Client: The target is an ATPase with chaperone activity from Pseudomonadota.

Target sequence: MFVPMDGEDQQTEIPSSFLALYADARQRLREPLAVVRQRYELCEDLAQLLTGQALGLSQSGTVSDQEVLQRCLAGLRNADSGLSAAEAGWAVQRLAELLGWGWPEPGPQPD

Starting minibinder sequence: QEEAEELLSSLSRSNRKFLINLIRLARRGVMRDFPKYIKIAAKVLLEIYKELIEKEEKEGESSSSSSEELKEEYEFLERLLELVEEEIARQ

Consultant: Every structure and outcome here is a computed prediction, with no binding measurements behind it.

Client: In the first trial, would N15D/I40F hurt the binder's predicted grip on the target?

Consultant: Yes, it is expected to weaken binding greatly. The binder's N15, in helix 2, hydrogen-bonds to target Q53, while I40, in helix 3, rests against target L46 and S81. The variant cannot be placed reliably. The new charge, the bulky ring or both could be responsible.

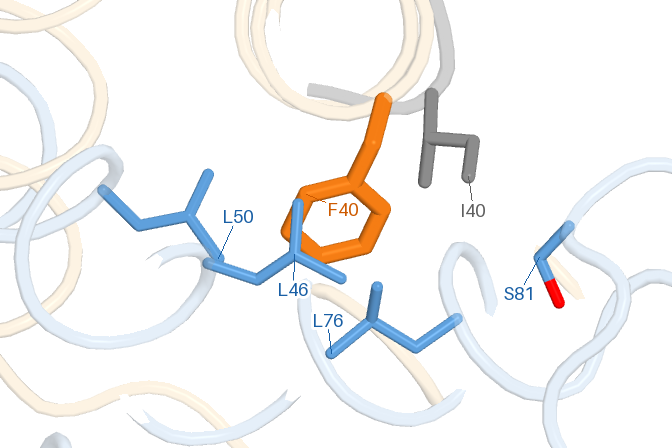
I40F overlaid on the earlier design's pose, with the old side chain gray, the new one orange, and target L46, L50, L76 and S81 blue. Each close-up shows one of several predicted models, with close polar atoms joined by dashes; the text follows the consensus of the predictions, so the two can differ.

Client: Is predicted binding lost with V44P/K55D?

Consultant: Yes, it declines. In helix 3, V44 nestles against target C72, G75 and L76, and K55 grazes target E67. No dependable arrangement emerges afterward. Proline may distort the helix, though this trial cannot separate the mutations.

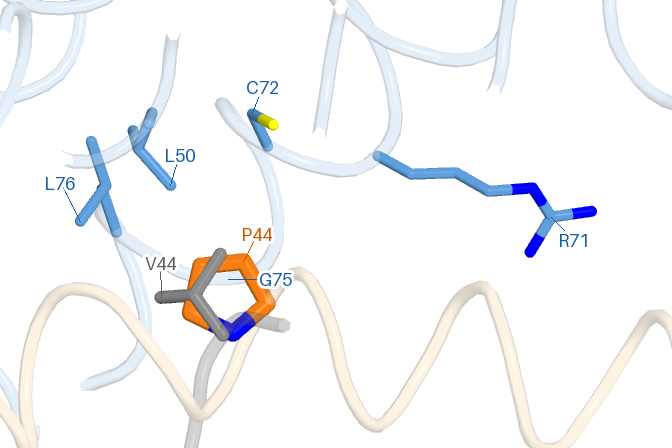
V44P beside target C72, G75 and L76.

Client: Does R28K disrupt the modelled association with the target?

Consultant: No, it is essentially unaffected, so the start remains the running best. R28, in helix 2, forms a salt bridge with target D45, which lysine hardly reaches. That suggests the bridge is dispensable.

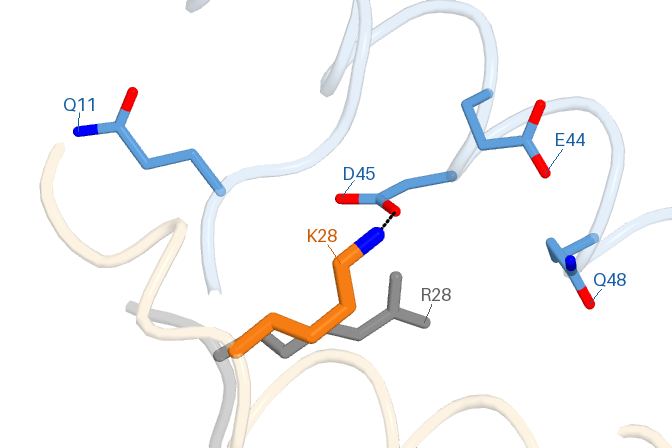
R28K with target Q11, E44, D45 and Q48.

Client: Would L22I hurt the computed grip?

Consultant: No, it is predicted to improve it, and becomes the running best. L22, in helix 2, lies against target L49, whereas isoleucine only brushes it. The contacts don't explain the gain.

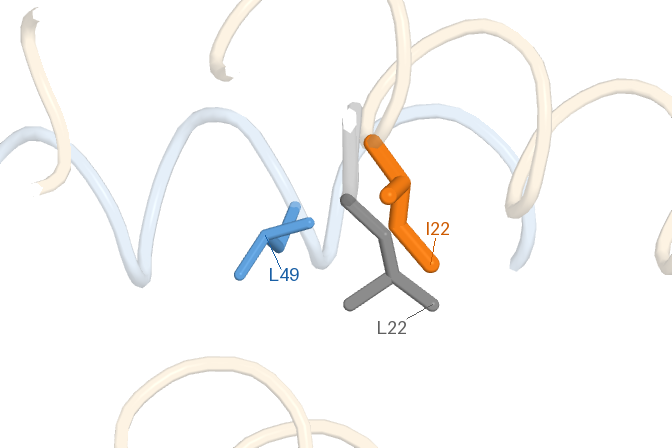
L22I beside target L49.

Client: Is modelled binding lost when S14N/L45N is added?

Consultant: Yes, it falls sharply. S14, in helix 2, touches target Q53 and hydrogen-bonds to it through the backbone, while L45, in helix 3, sits against target L50 and Q53. The variant has no reliable placement. Asparagine may be too polar to replace that leucine, but either mutation could contribute.

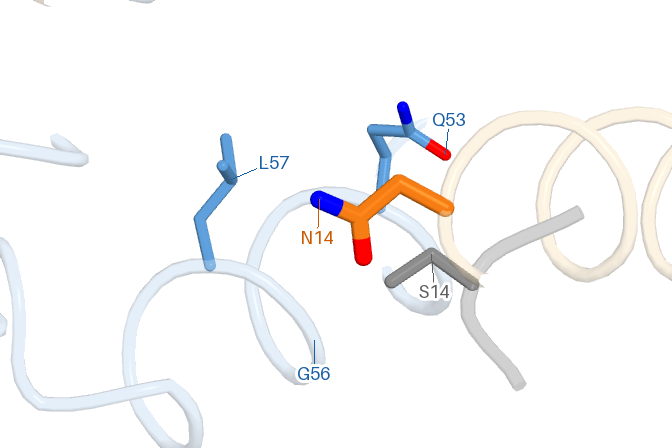
S14N with target Q53, G56 and L57.

Client: Does I48T disrupt the predicted association?

Consultant: Yes, severely in the model. I48, in helix 3, presses against target R71 and C72, and with threonine the binder's position becomes uncertain. A smaller, more polar side chain probably covers that patch poorly.

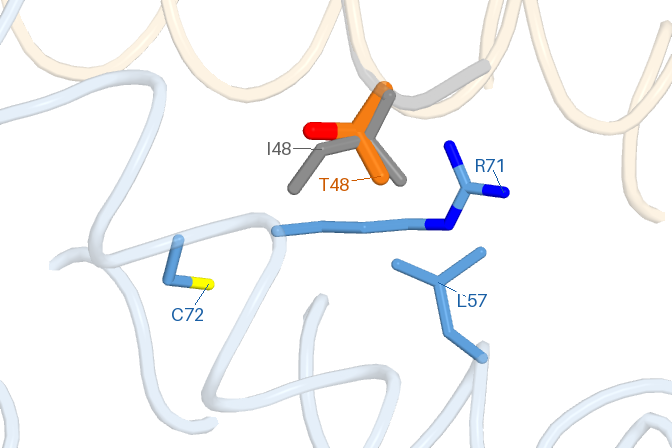
I48T with target L57, R71 and C72.

Client: Would I48Y hurt the modelled grip?

Consultant: Yes, it is expected to weaken binding greatly. Isoleucine's fit against target R71 and C72 again gives way to an uncertain complex. With both smaller and larger replacements faring badly, the site seems to prefer isoleucine's shape and nonpolar character.

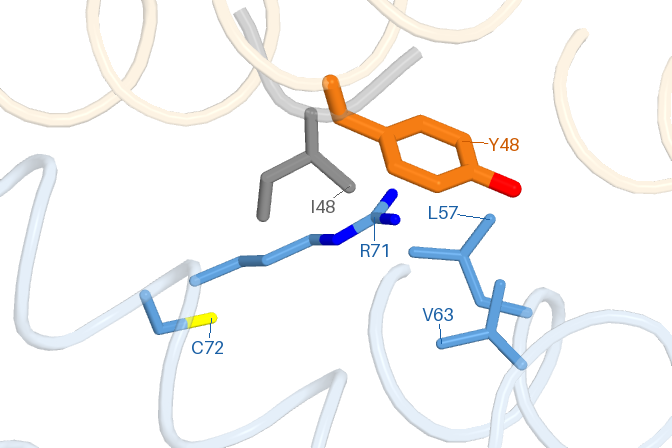
I48Y with target L57, V63, R71 and C72.

Client: Is predicted binding lost with E56Y?

Consultant: No, it's roughly preserved, and the L22I design remains the running best. Glutamate and tyrosine both merely skim target T62 from helix 3, so the ring apparently finds little to hold.

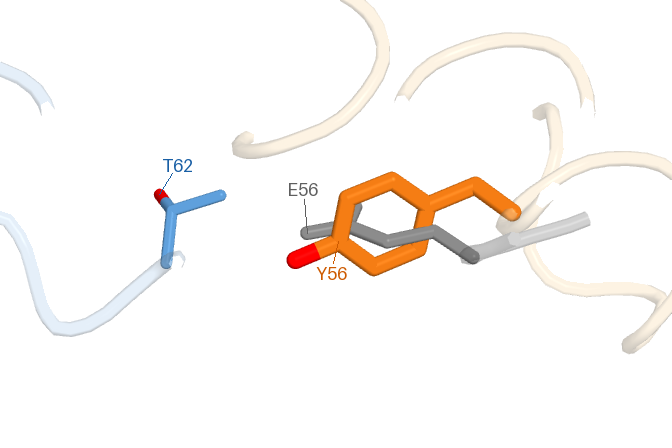
E56Y beside target T62.

Client: Does K55I disrupt the computed association?

Consultant: Yes, the predicted loss is large. In the running best, K55 of helix 3 sits near target R71, another positive charge. Isoleucine removes that repulsion, yet yields no trustworthy complex. The contacts don't explain this, though the position may need a polar side chain.

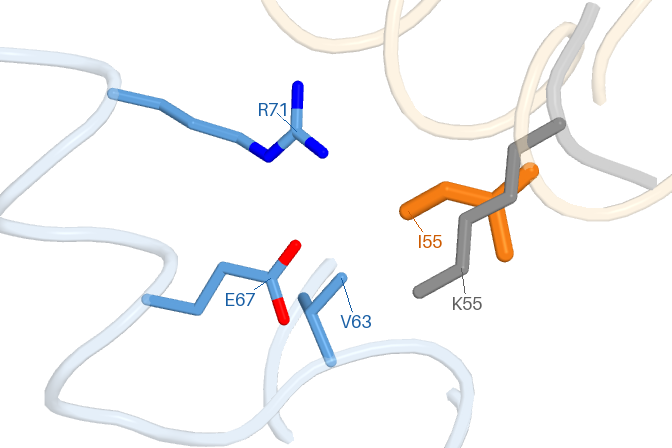
K55I overlaid on the earlier design's pose, with target V63, E67 and R71.

Client: Would K55E hurt the predicted grip?

Consultant: No, it is expected to improve it, and joins L22I in the running best. Glutamate replaces the like-charge pairing with a salt bridge to target R71, which seems to outweigh having the target's negative E67 nearby. The earlier K55D is also acidic, but V44P may mask its effect.

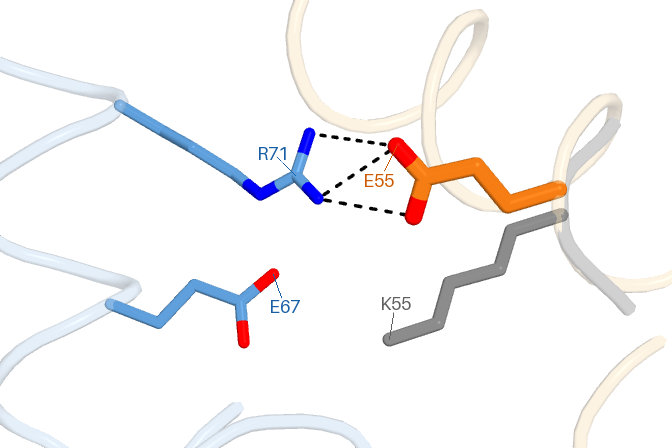
K55E with target E67 and R71.

Client: Is modelled binding lost with I40V?

Consultant: Yes, it declines. Valine keeps isoleucine's contacts with target L46 and S81, but elsewhere binder L25 parts from target Q48, and binder L52 from target L57. The shorter side chain may change how the helices settle.

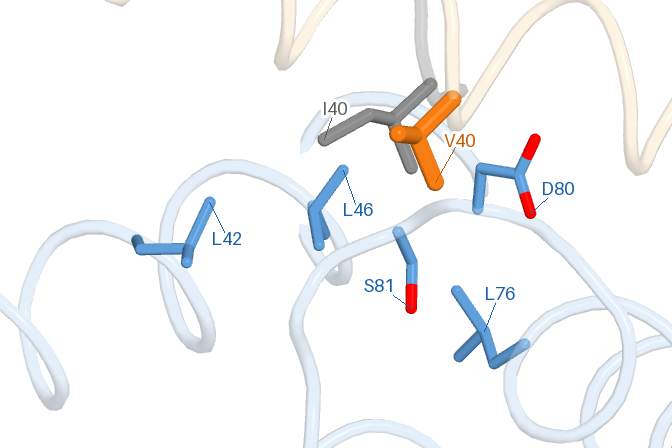
I40V with target L42, L46, L76 and S81.

Client: Does E56M/E78K disrupt the predicted association?

Consultant: No, the model has it strengthening, so both mutations enter the running best. Methionine gives up E56's faint touch on target T62, and position 78, in helix 4, has no lasting target contact before or after. The contacts offer no explanation, and neither mutation can be credited alone.

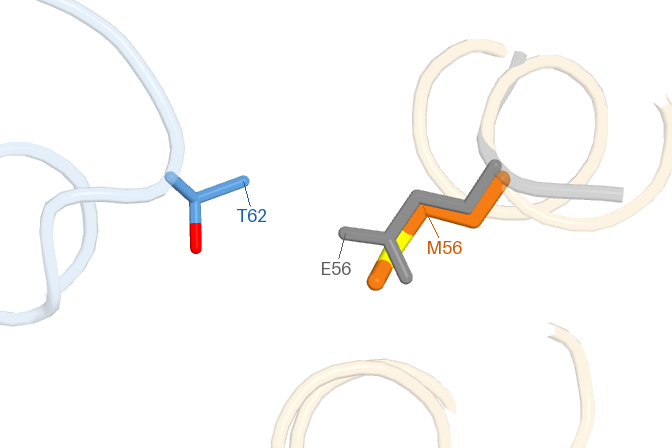
E56M with target T62.

Client: Would L45Q hurt the computed grip?

Consultant: Yes, it is predicted to weaken binding greatly. Like leucine, glutamine lies against target L50 and Q53. Binder S14 trades its backbone hydrogen bond to target Q53 for a different one, and binder Y49 also bonds to that residue. These bonds apparently cannot repay the cost of putting a polar amide against the target's nonpolar L50.

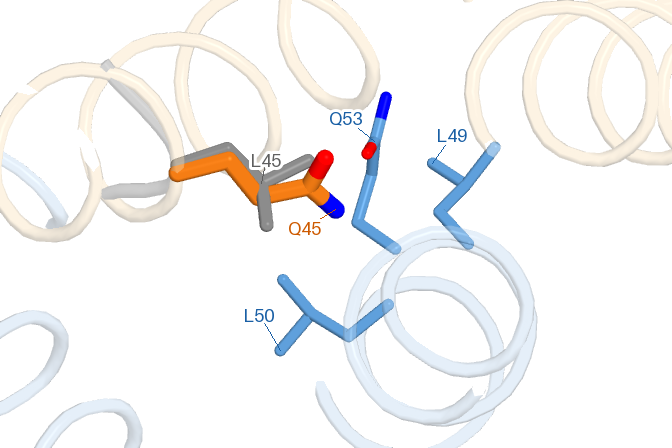
L45Q with target L49, L50 and Q53.

Client: Is predicted binding lost with M31H?

Consultant: No, it increases, and M31H is carried into the running best. M31, in a binder loop, leans on target E41, while histidine scarcely meets it. A more polar residue may suit those acidic surroundings, but the contacts don't establish why.

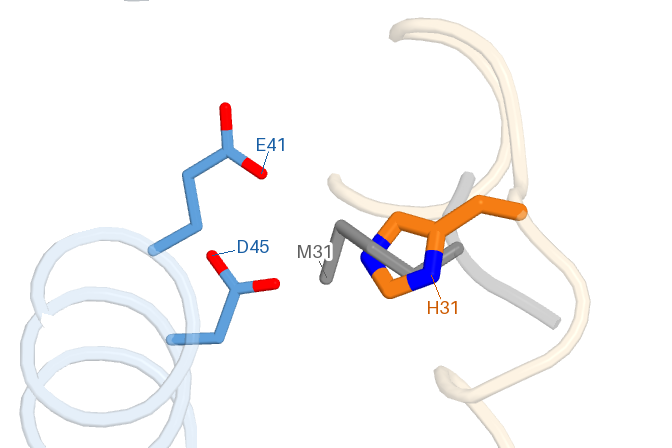
M31H with target E41 and D45.

Client: Does L25V disrupt the modelled association?

Consultant: Yes, it is predicted to be weaker. From helix 2, L25 spans target D45, Q48 and L49, of which valine keeps only D45. Binder N21 gains contact with target L49, but this seems not to make up for leucine's reach.

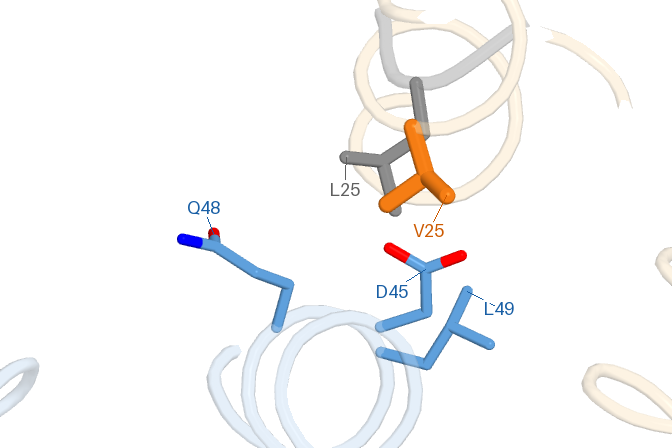
L25V with target D45, Q48 and L49.

Client: Would Y37R hurt the predicted grip?

Consultant: No, binding is expected to hold about steady, and the running best keeps tyrosine. Both side chains extend from helix 3 to lie against target L42 and D45. Arginine adds a salt bridge to that aspartate without a clear benefit, so the shared packing may matter more.

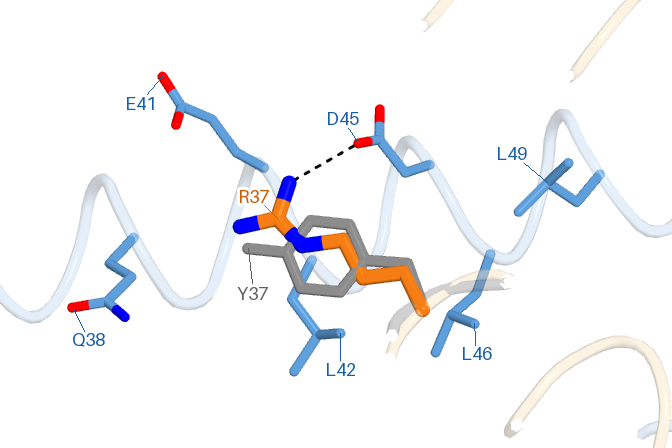
Y37R with target E41, L42, D45 and L46.

Client: Is computed binding lost with L77F?

Consultant: Yes, it drops steeply. L77, in helix 4, only grazes target Q53, whereas phenylalanine presses against it. Meanwhile binder Y49 loses contact with target Q53, and target Q48 loses its hydrogen bond from binder R24 and its packing with binder L25. The ring may crowd the interface and shift its neighbors.

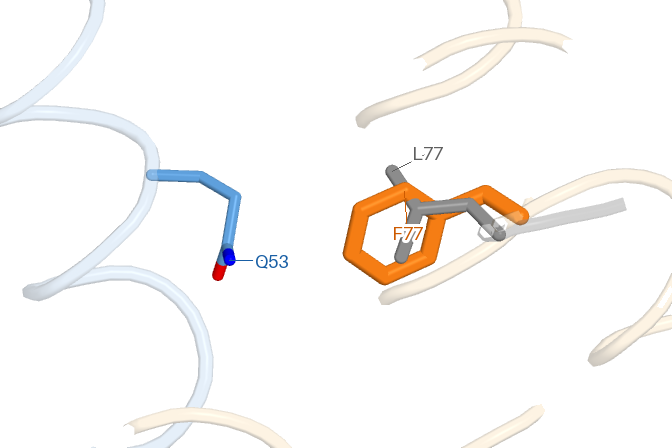
L77F beside target Q53.

Client: Which design is best overall?

Consultant: The one carrying L22I/M31H/K55E/E56M/E78K. It is predicted to bind far better than the start, with a confidently modelled interface.

Final sequence: QEEAEELLSSLSRSNRKFLINIIRLARRGVHRDFPKYIKIAAKVLLEIYKELIEEMEKEGESSSSSSEELKEEYEFLKRLLELVEEEIARQ

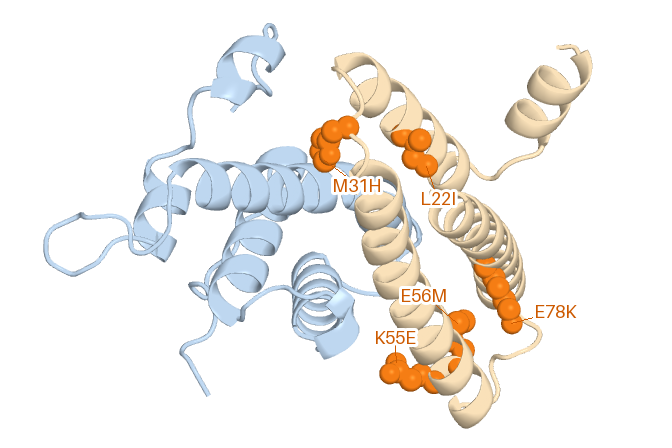
The final complex, with the target pale blue, the binder pale orange and side chains that differ from the start as orange spheres.

Client: What does this target want from a binder?

Consultant: The predictions favor a closely fitted nonpolar face on helix 3, with isoleucine at 40 against target L46, valine at 44 against target L50, G75 and L76, leucine at 45 against target L50, and isoleucine at 48 against target R71 and C72. On helix 2, they favor leucine's reach at 25 and isoleucine at 22.

Polar contacts surround that face. Binder S14 and N15 hydrogen-bond to target Q53, and binder N21 and R24 to target Q48, though no trial isolates their roles. Glutamate is favored at 55, where it joins binder E51 in pairing with target R71. Histidine is preferred to methionine at 31, while 28 tolerates lysine and 37 arginine.

The predictions argue against shortening the binder's side chains at 25 or 40, making 45 polar, or placing threonine or tyrosine at 48, isoleucine at 55, phenylalanine at 77 and, less certainly, proline at 44. They favor preserving the nonpolar fit over adding hydrogen bonds at its expense.